The surface covered by this antibody Fv combines an exposed helix, the loop that follows it, neighbouring strands and part of the N-terminal helix. It belongs to the target, arsenite S-adenosylmethyltransferase from Bacteroidota, and the sequence shown may be just one domain. All structures and binding outcomes here come from computation, not measurement.

Target sequence: MIFKALRSNMDVDDSVFDDIYPSKIKQLAERHWTPVHVAKMAAEYLVESPMDKVLDIGAGAGKFCLVGASCTQGMFYGVEQRESLVELSNGLAEKHQVHNVAFIHGNIDEICFSYYDAFYFGIWS

Starting design: VH: QVQLQESGPGLVKPSQTLSLTCSFSGFSISTYNSFSGWIRQPSGKGLEWLAHIGYSGNKFYNPSLKSRLTISKDTSKNQVSLKITSVTAADTAVYFCAHVQKGIHDEYYWGQGTLVTVSS VL: DIQMTQSTSSLSASVGDRVTITCRASQSIGQFLNWYQQKPGKAVKLLIYYANTLQSGVPSRFSGSGSGTDYTLTISSLQQEDFATYFCQQFNYDTATFGQGTKLEIK

Modelled complex:
């Protein structure tokens, strides 16, 4: 429902979107995560052509990537050091069949930047 | 070397349950951002997606067949299985397993297929 | 349910021809479309994923294009080994639907 709405370019409130997360994770989102509206605007700016590859550095619980992959035709990748957040984010992408997203457990130092077309620095996450 | 091997009964009587197993070698079905699933093809006809299961265990079924399908995985045996209940002659087909590894470059793998005939 | 239609079930062509195979979705599917090749008695082979991304090891004479509801697979110069059946598949939502297939035959 939420991801179908985003793909149809419909507005989705943060409180509605954030309900996909477990309660304790959702509490963290309310203070530090990119709002859906901001994520949508940033993703639309960053994706110039279909299948442009966007890397989110410090993906957190994956909100930017999940929103961006749903509202654009780009590929979204998130690097995150905390393995439990990577597992959560990949599980949400799988559950909701958001195909154009992947979350990578690792450090920024291990990234081959030449693979990507655009970058998002998750200051909000 | 990556291989997918379907295993099935060959012949099943109407009203029984069809059980299929796909064994994977050369990689683990526990890999992040991967999906495993089943597609079938009746003789001389097109491909019909049946079900797939993701790394996290989420399951997805063809809505027209959902009440008869059960997909599962056994990570310790590196296997994915499908059951189809109450089979009829319409379930006679070649059954393929498939696996998708998503990443910067996606990798798609298909088995050779196994024929299952439903006949009294 | 999203239905995928390949309106041409069979197509005859000669080696060297440019061939176009079409696929139409019952609703918009974005870039979530794959093209597959199948030869009799053989495993299915992915050619193109995400509408226009060529799979590794697939010859560059194959290309995909389209968006929304209308998609095409193009073979720029047909080779002997390209005679096969071609399927499109959508995966925009939590289902995966194949087109009926287009058989490409020697003229």
């Amino acid at each position: 429902m939420i991801f179908k709405a985003l793909r149809s370019n419909m507005d989705v409130d943060d409180s509605v979107f954030d309900d996909i997360y477990p309660s304790k994770i959702k509490q963290l989102a309310e203070r530090h995560w990119t709002p859906v509206h901001v994520a949508k605007m940033a993703a639309e700016y960053l994706v110039e052509s279909p299948m442009d590859k966007v890397l989110d550095i410090g993906a957190g619980a994956g909100k930017f990537c999940l929103v961006g992959a749903s509202c654009t035709q780009g590929m979204f990748y998130g690097v995150e050091q905390r393995e439990s957040l990577v597992e959560l984010s990949n599980g949400l992408a799988e559950k909701h069949q958001v195909h154009n997203v992947a979350f990578i457990h690792g450090n920024i130092d291990e990234i081959c930047f030449s693979y990507y077309d655009a970058f998002y620095f998750g200051i909000w996450s | 070397q990556v291989q997918l091997q379907e295993s099935g009964p060959g012949l099943v009587k109407p009203s029984q349950t069809l059980s299929l197993t796909c064994s994977f070698s050369g990689f683990s079905i526990s890999t992040y951002n991967s999906f495993s699933g089943w597609i079938r093809q009746p003789s001389g006809k097109g491909l019909e997606w049946l079900a797939h299961i993701g790394y996290s265990g989420n399951k997805f079924y063809n809505p027209s067949l959902k009440s008869r399908l059960t997909i599962s995985k056994d990570t310790s045996k590196n296997q994915v299985s499908l059951k189809i209940t109450s089979v009829t002659a319409a379930d006679t087909a070649v059954y393929f397993c498939a696996h998708v590894q998503k990443g910067i470059h996606d990798e798609y793998y298909w088995g050779q297929g196994t024929l299952v005939t439903v006949s009294s | 349910d999203i239905q995928m239609t390949q309106s041409t079930s069979s197509l005859s062509a000669s080696v060297g021809d440019r061939v176009t195979i079409t696929c139409r979705a019952s609703q918009s599917i974005g870039q979530f479309l794959n093209w597959y090749q199948q030869k009799p008695g053989k495993a299915v082979k992915l050619l193109i994923y995400y509408a226009n991304t060529l799979q590794s090891g697939v010859p560059s004479r194959f290309s995909g294009s389209g968006s929304g509801t209308d998609y095409t697979l193009t073979i720029s110069s047909l080779q002997q080994e390209d005679f096969a059946t071609y399927f499109c598949q959508q995966f925009n939502y939590d289902t995966a639907t194949f087109g009926q297939g287009t058989k490409l035959e020697i003229k």

Numbering runs sequentially along each chain, without an antibody scheme. Binder residues are marked heavy-chain or light-chain, and unmarked residues are the target's. Each trial is compared with the reference, the best design so far.

Trial 1. Light-chain Phe32, in CDR-L1, rests against the target's His99 and Asn100. What happens when light-chain p.Phe32Tyr adds a hydroxyl?

Prediction: The variant ranks far worse, and the starting design remains the reference. No reliable pose emerges, so contacts cannot explain the loss. Possibly the hydroxyl finds neither room nor a partner.

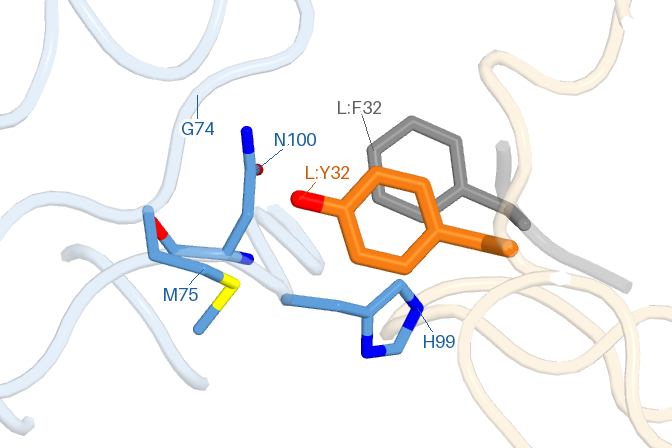
Light-chain p.Phe32Tyr is overlaid on the reference pose, with the old side chain gray, the new one orange and target Gly74, Met75, His99 and Asn100 blue. Each close-up shows one of several predicted models, with close polar atoms joined by dashes; the description keeps to bonds found in a majority of the models.

Trial 2. Heavy-chain Asn58, in CDR-H2, makes backbone and side-chain hydrogen bonds to target Glu94 and lies against Glu94 and Lys95. How does heavy-chain p.Asn58Tyr fare?

Prediction: Computed binding goes up, and this becomes the reference. Tyrosine gives up the side-chain bond but keeps the backbone bond and the packing. Its broad ring probably covers the aliphatic stems of Glu94 and Lys95 better.

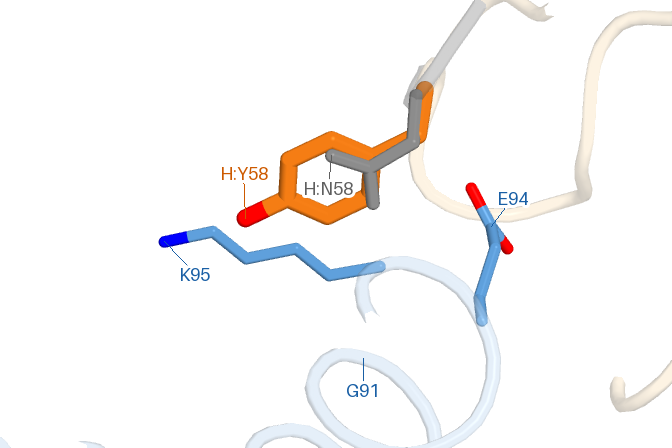
Heavy-chain p.Asn58Tyr is shown beside target Gly91, Glu94 and Lys95.

Trial 3. Heavy-chain Tyr55 bonds through its backbone to target Glu94, light-chain Gly30 grazes Gln73, and light-chain Phe32 contacts Arg7, His99 and Asn100. What follows from heavy-chain p.Tyr55Gln + light-chain p.Gly30Lys + light-chain p.Phe32Gly?

Prediction: The combination is expected to hurt greatly and is dropped. The binder cannot be placed with confidence. Losing two aromatic rings is a plausible cause, but no single replacement can be blamed.

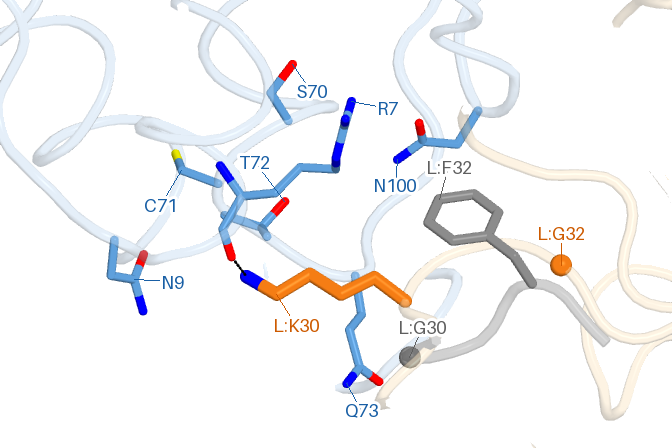
Light-chain p.Gly30Lys + p.Phe32Gly appear with target residues including Arg7, Gln73 and Asn100.

Trial 4. Light-chain Asn92, in CDR-L3, meets target Arg7 through a backbone hydrogen bond. What does light-chain p.Asn92Tyr do?

Prediction: It is predicted to strengthen binding and is carried forward. The backbone bond persists, and the ring now lies against Arg7. Aromatic faces pair well with arginine's flat, positive guanidinium group, which may explain the gain.

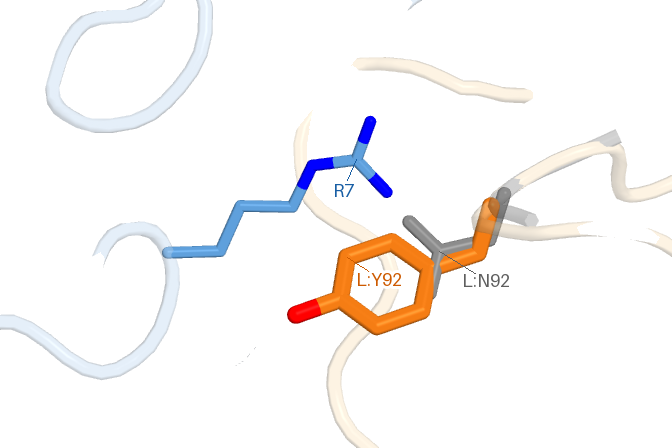
Light-chain p.Asn92Tyr is shown with target Arg7.

Trial 5. Heavy-chain Tyr58 covers target Glu94 and Lys95, with a backbone bond to Glu94. Where does heavy-chain p.Tyr58Ala rank?

Prediction: It ranks far worse, so tyrosine stays. Alanine only brushes Glu94. Backbone bonds disappear here and at heavy-chain Gly57 and Gly103, although heavy-chain Ile104 gains one to Tyr115. A larger side chain seems to help seat CDR-H2 against the helix.

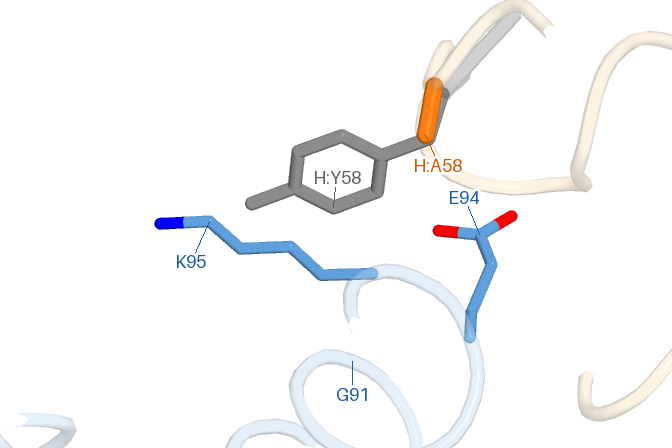
Heavy-chain p.Tyr58Ala appears beside target Gly91, Glu94 and Lys95.

Trial 6. The backbone of heavy-chain Gly103 bonds to target Tyr77, light-chain Phe91 both packs against and bonds to His99, and light-chain Asp94 skims Gln97. What comes of heavy-chain p.Gly103Arg + light-chain p.Phe91Val + light-chain p.Asp94Tyr?

Prediction: Computed binding goes down sharply, and the reference stands. With no dependable pose, the cause is uncertain. Arginine might crowd the space that glycine fits, or valine might leave His99 poorly covered.

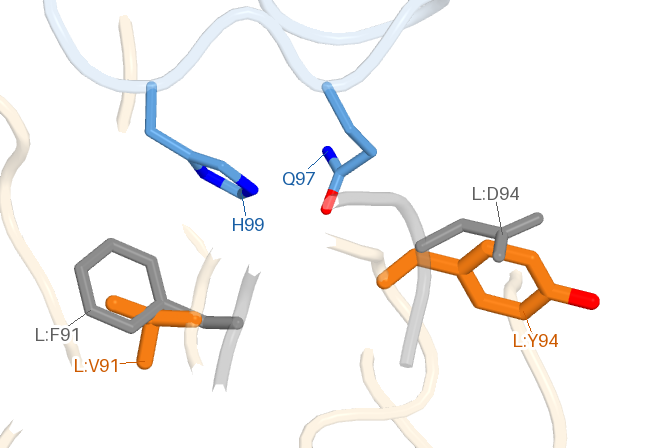
Light-chain p.Phe91Val + p.Asp94Tyr are overlaid on the reference pose near target Gln97 and His99.

Trial 7. Heavy-chain Phe60, in CDR-H2, sits against target Lys95 and Gln97. What is the effect of heavy-chain p.Phe60Tyr?

Prediction: The replacement is predicted to weaken binding greatly and is not kept. Tyrosine hydrogen-bonds to the backbone of Glu94 and Lys95 and still touches Gln97, but packing against Lys95 is lost, as is the bond from heavy-chain Gly103 to Tyr77. Satisfying the hydroxyl may shift the binder, so new hydrogen bonds need not mean a gain.

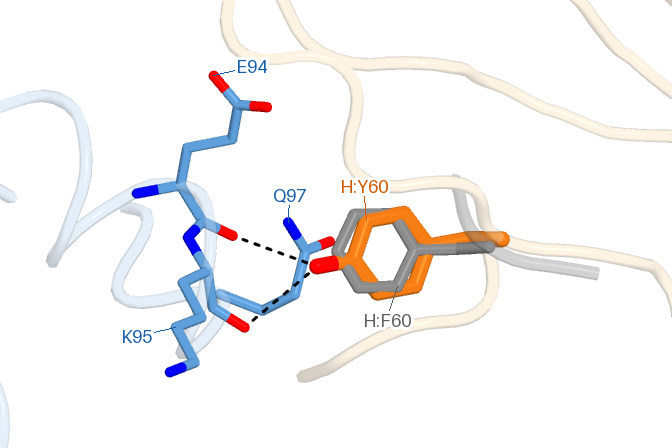
Heavy-chain p.Phe60Tyr is shown with target Glu94, Lys95 and Gln97.

Trial 8. In the reference, heavy-chain Asn33 of CDR-H1 hydrogen-bonds to target Asn90 and touches Ala102. How does heavy-chain p.Asn33Glu compare?

Prediction: It ranks worse, and asparagine remains. Glutamate contacts Asn90 and Ala102 and bonds to the backbone of Phe103, but the Asn90 bond goes, along with that between heavy-chain Gly103 and Tyr77. The longer, charged side chain may fit less comfortably beside this strand.

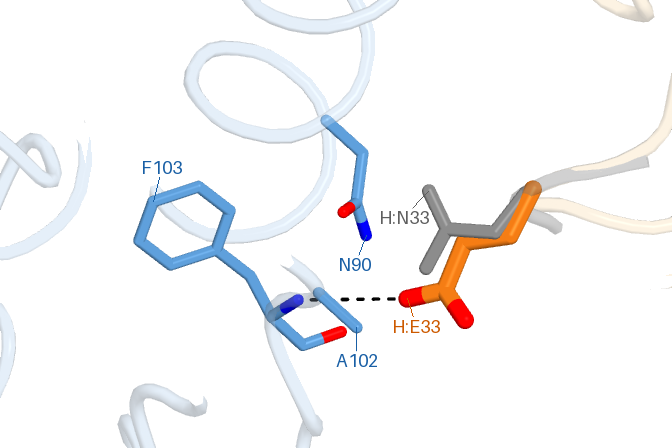
Heavy-chain p.Asn33Glu appears near target Asn90, Ala102 and Phe103.

Trial 9. Heavy-chain Phe60 contacts target Lys95 and Gln97, light-chain Phe32 meets His99 and Asn100, and light-chain Tyr92 holds Arg7. What results from heavy-chain p.Phe60Gln + light-chain p.Phe32Glu + light-chain p.Tyr92Asp?

Prediction: Together they are expected to hurt severely, and none is kept. No trustworthy pose shows whether aspartate pairs with Arg7. Exchanging three rings for polar groups probably sacrifices packing, though the separate effects are unknown.

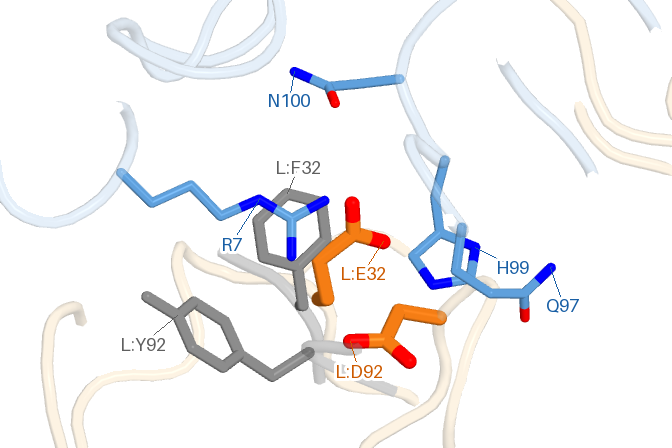
Light-chain p.Phe32Glu + p.Tyr92Asp are overlaid on the reference pose with target Arg7, Gln97, His99 and Asn100.

Trial 10. Heavy-chain Phe35 touches target Glu94 and Gln97, the backbone of heavy-chain Ser56 bonds to Glu94, and light-chain Gln31 rests on Gln73. What happens with heavy-chain p.Phe35Ala + heavy-chain p.Ser56Ala + light-chain p.Gln31Phe?

Prediction: This set is expected to help, and all three replacements enter the reference. Heavy-chain Ala35 makes no lasting target contact, while heavy-chain Ala56 keeps the backbone bond. Light-chain Phe31 spreads over Met51, Gln73, Met75 and Asn100 and bonds through its backbone to Gln73. Methionines suit an aromatic ring, so this patch may supply the gain, but the trial does not isolate it.

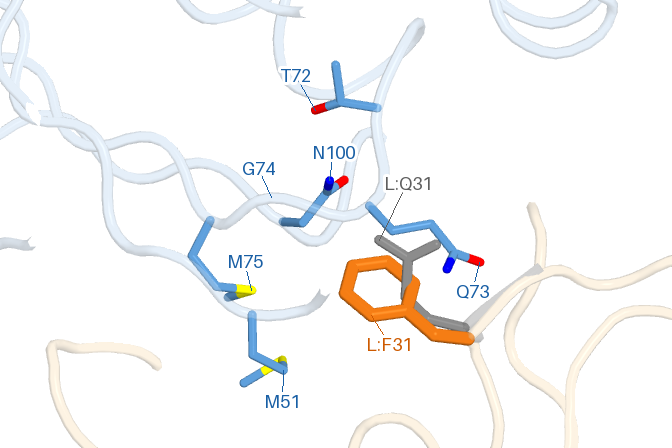
Light-chain p.Gln31Phe is shown among target residues including Met51, Gln73, Met75 and Asn100.

Trial 11. Heavy-chain Tyr55 now hydrogen-bonds to the target backbone at Glu87 and Gly91, leans on Asn90 and bonds through its own backbone to Glu94. What does heavy-chain p.Tyr55His change?

Prediction: Computed binding stays about level, and the reference is unchanged. Histidine retains the Asn90 contact and the backbone bond. A new side-chain bond to Glu94 may offset those lost at Glu87 and Gly91.

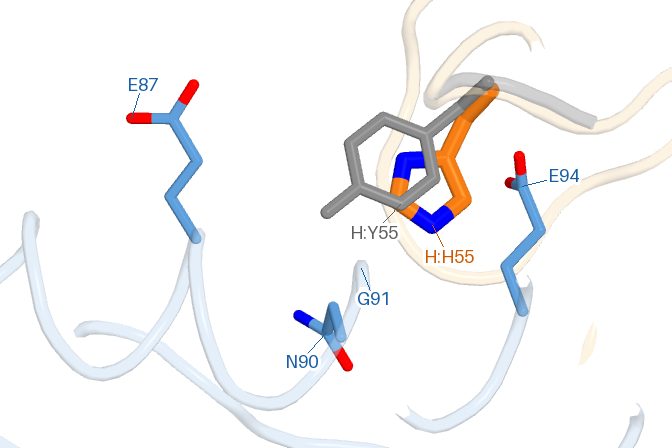
Heavy-chain p.Tyr55His appears with target Glu87, Asn90, Gly91 and Glu94.

Trial 12. Light-chain Tyr92 engages target Arg7 with both ring and backbone. How does light-chain p.Tyr92Arg fare?

Prediction: Computed binding goes down, so tyrosine is retained. The new arginine still touches Arg7 but lacks the backbone bond, and light-chain Phe31 loses its bond to Gln73. Repulsion between the neighbouring positive charges is a likely cause.

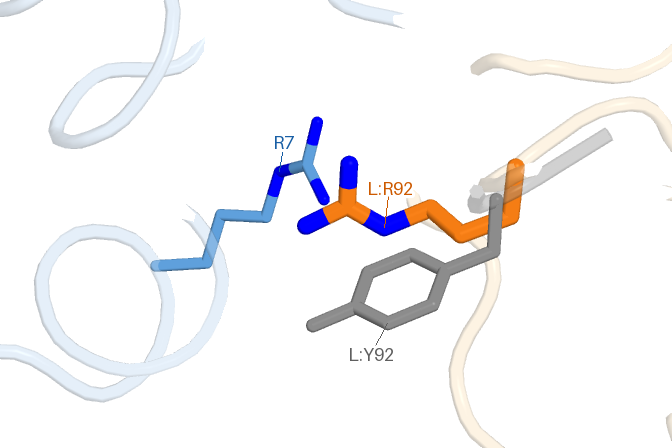
Light-chain p.Tyr92Arg is shown beside target Arg7.

Trial 13. Heavy-chain Phe60 still lies across target Lys95 and Gln97. What if heavy-chain p.Phe60Leu puts an aliphatic side chain there?

Prediction: Leucine is predicted to weaken binding and is set aside. It only grazes Gln97, and light-chain Phe31 and Tyr92 lose their backbone bonds to the target. Hydrophobicity alone seems insufficient without the ring's reach and flat shape.

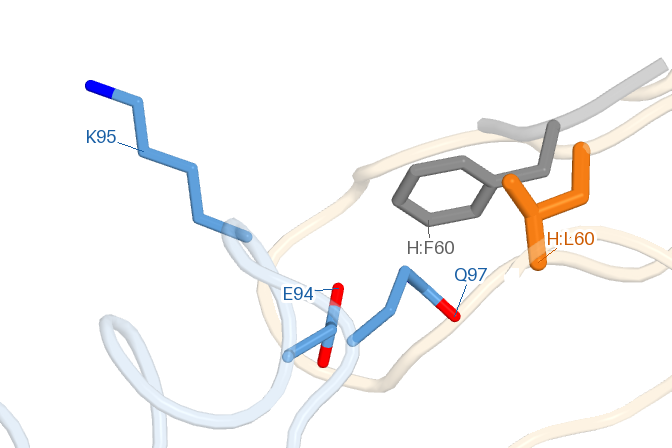
Heavy-chain p.Phe60Leu appears near target Glu94, Lys95 and Gln97.

Trial 14. Light-chain Tyr93, in CDR-L3, touches target Lys4, His96 and Gln97, and its backbone bonds to His99. Where does light-chain p.Tyr93Gly rank?

Prediction: It ranks about the same, and the reference stays. Glycine preserves the His99 bond, while the ring's contacts and the bond from light-chain Tyr92 to Arg7 vanish. The contacts do not explain why this costs so little.

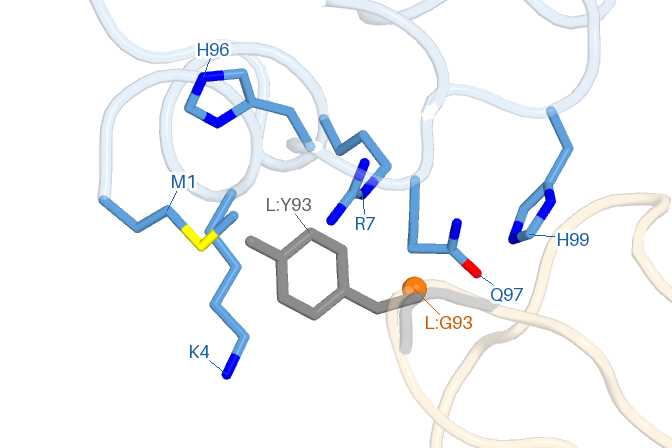
Light-chain p.Tyr93Gly is shown with target Met1, Lys4, Arg7, His96, Gln97 and His99.

The best design overall comes from trial 10 and carries heavy-chain p.Phe35Ala + p.Ser56Ala + p.Asn58Tyr with light-chain p.Gln31Phe + p.Asn92Tyr. It ranks far better than the start, and its interface is predicted with confidence.

Final design: VH: QVQLQESGPGLVKPSQTLSLTCSFSGFSISTYNSASGWIRQPSGKGLEWLAHIGYAGYKFYNPSLKSRLTISKDTSKNQVSLKITSVTAADTAVYFCAHVQKGIHDEYYWGQGTLVTVSS VL: DIQMTQSTSSLSASVGDRVTITCRASQSIGFFLNWYQQKPGKAVKLLIYYANTLQSGVPSRFSGSGSGTDYTLTISSLQQEDFATYFCQQFYYDTATFGQGTKLEIK

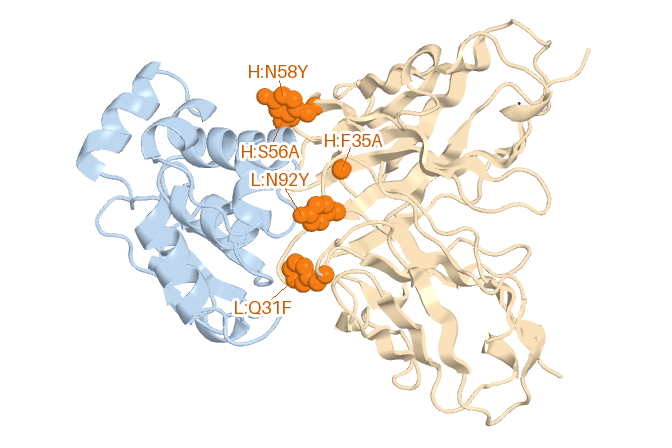
The whole final complex shows the target in pale blue, the binder in pale orange and side chains that differ from the start as orange spheres.

Against this target, the predictions favor aromatic rings laid over long surface side chains. The clearest cases are tyrosine at heavy-chain 58 against Glu94 and Lys95, tyrosine at light-chain 92 against Arg7, and phenylalanine both at heavy-chain 60 against Lys95 and Gln97 and at light-chain 32 against His99 and Asn100. Phenylalanine at light-chain 31, by Met51 and Met75, is supported only as part of a combination.

Backbone hydrogen bonds from CDR-H2 to Glu94, CDR-H3 to Tyr77 and CDR-L3 to His99 accompany this packing. Heavy-chain 55 accepts tyrosine or histidine, and light-chain 93 can do without its ring. The predictions argue against adding a hydroxyl at heavy-chain 60 or light-chain 32, shrinking heavy-chain 58 or 60, placing glutamate at heavy-chain 33, or facing Arg7 with a positive charge at light-chain 92.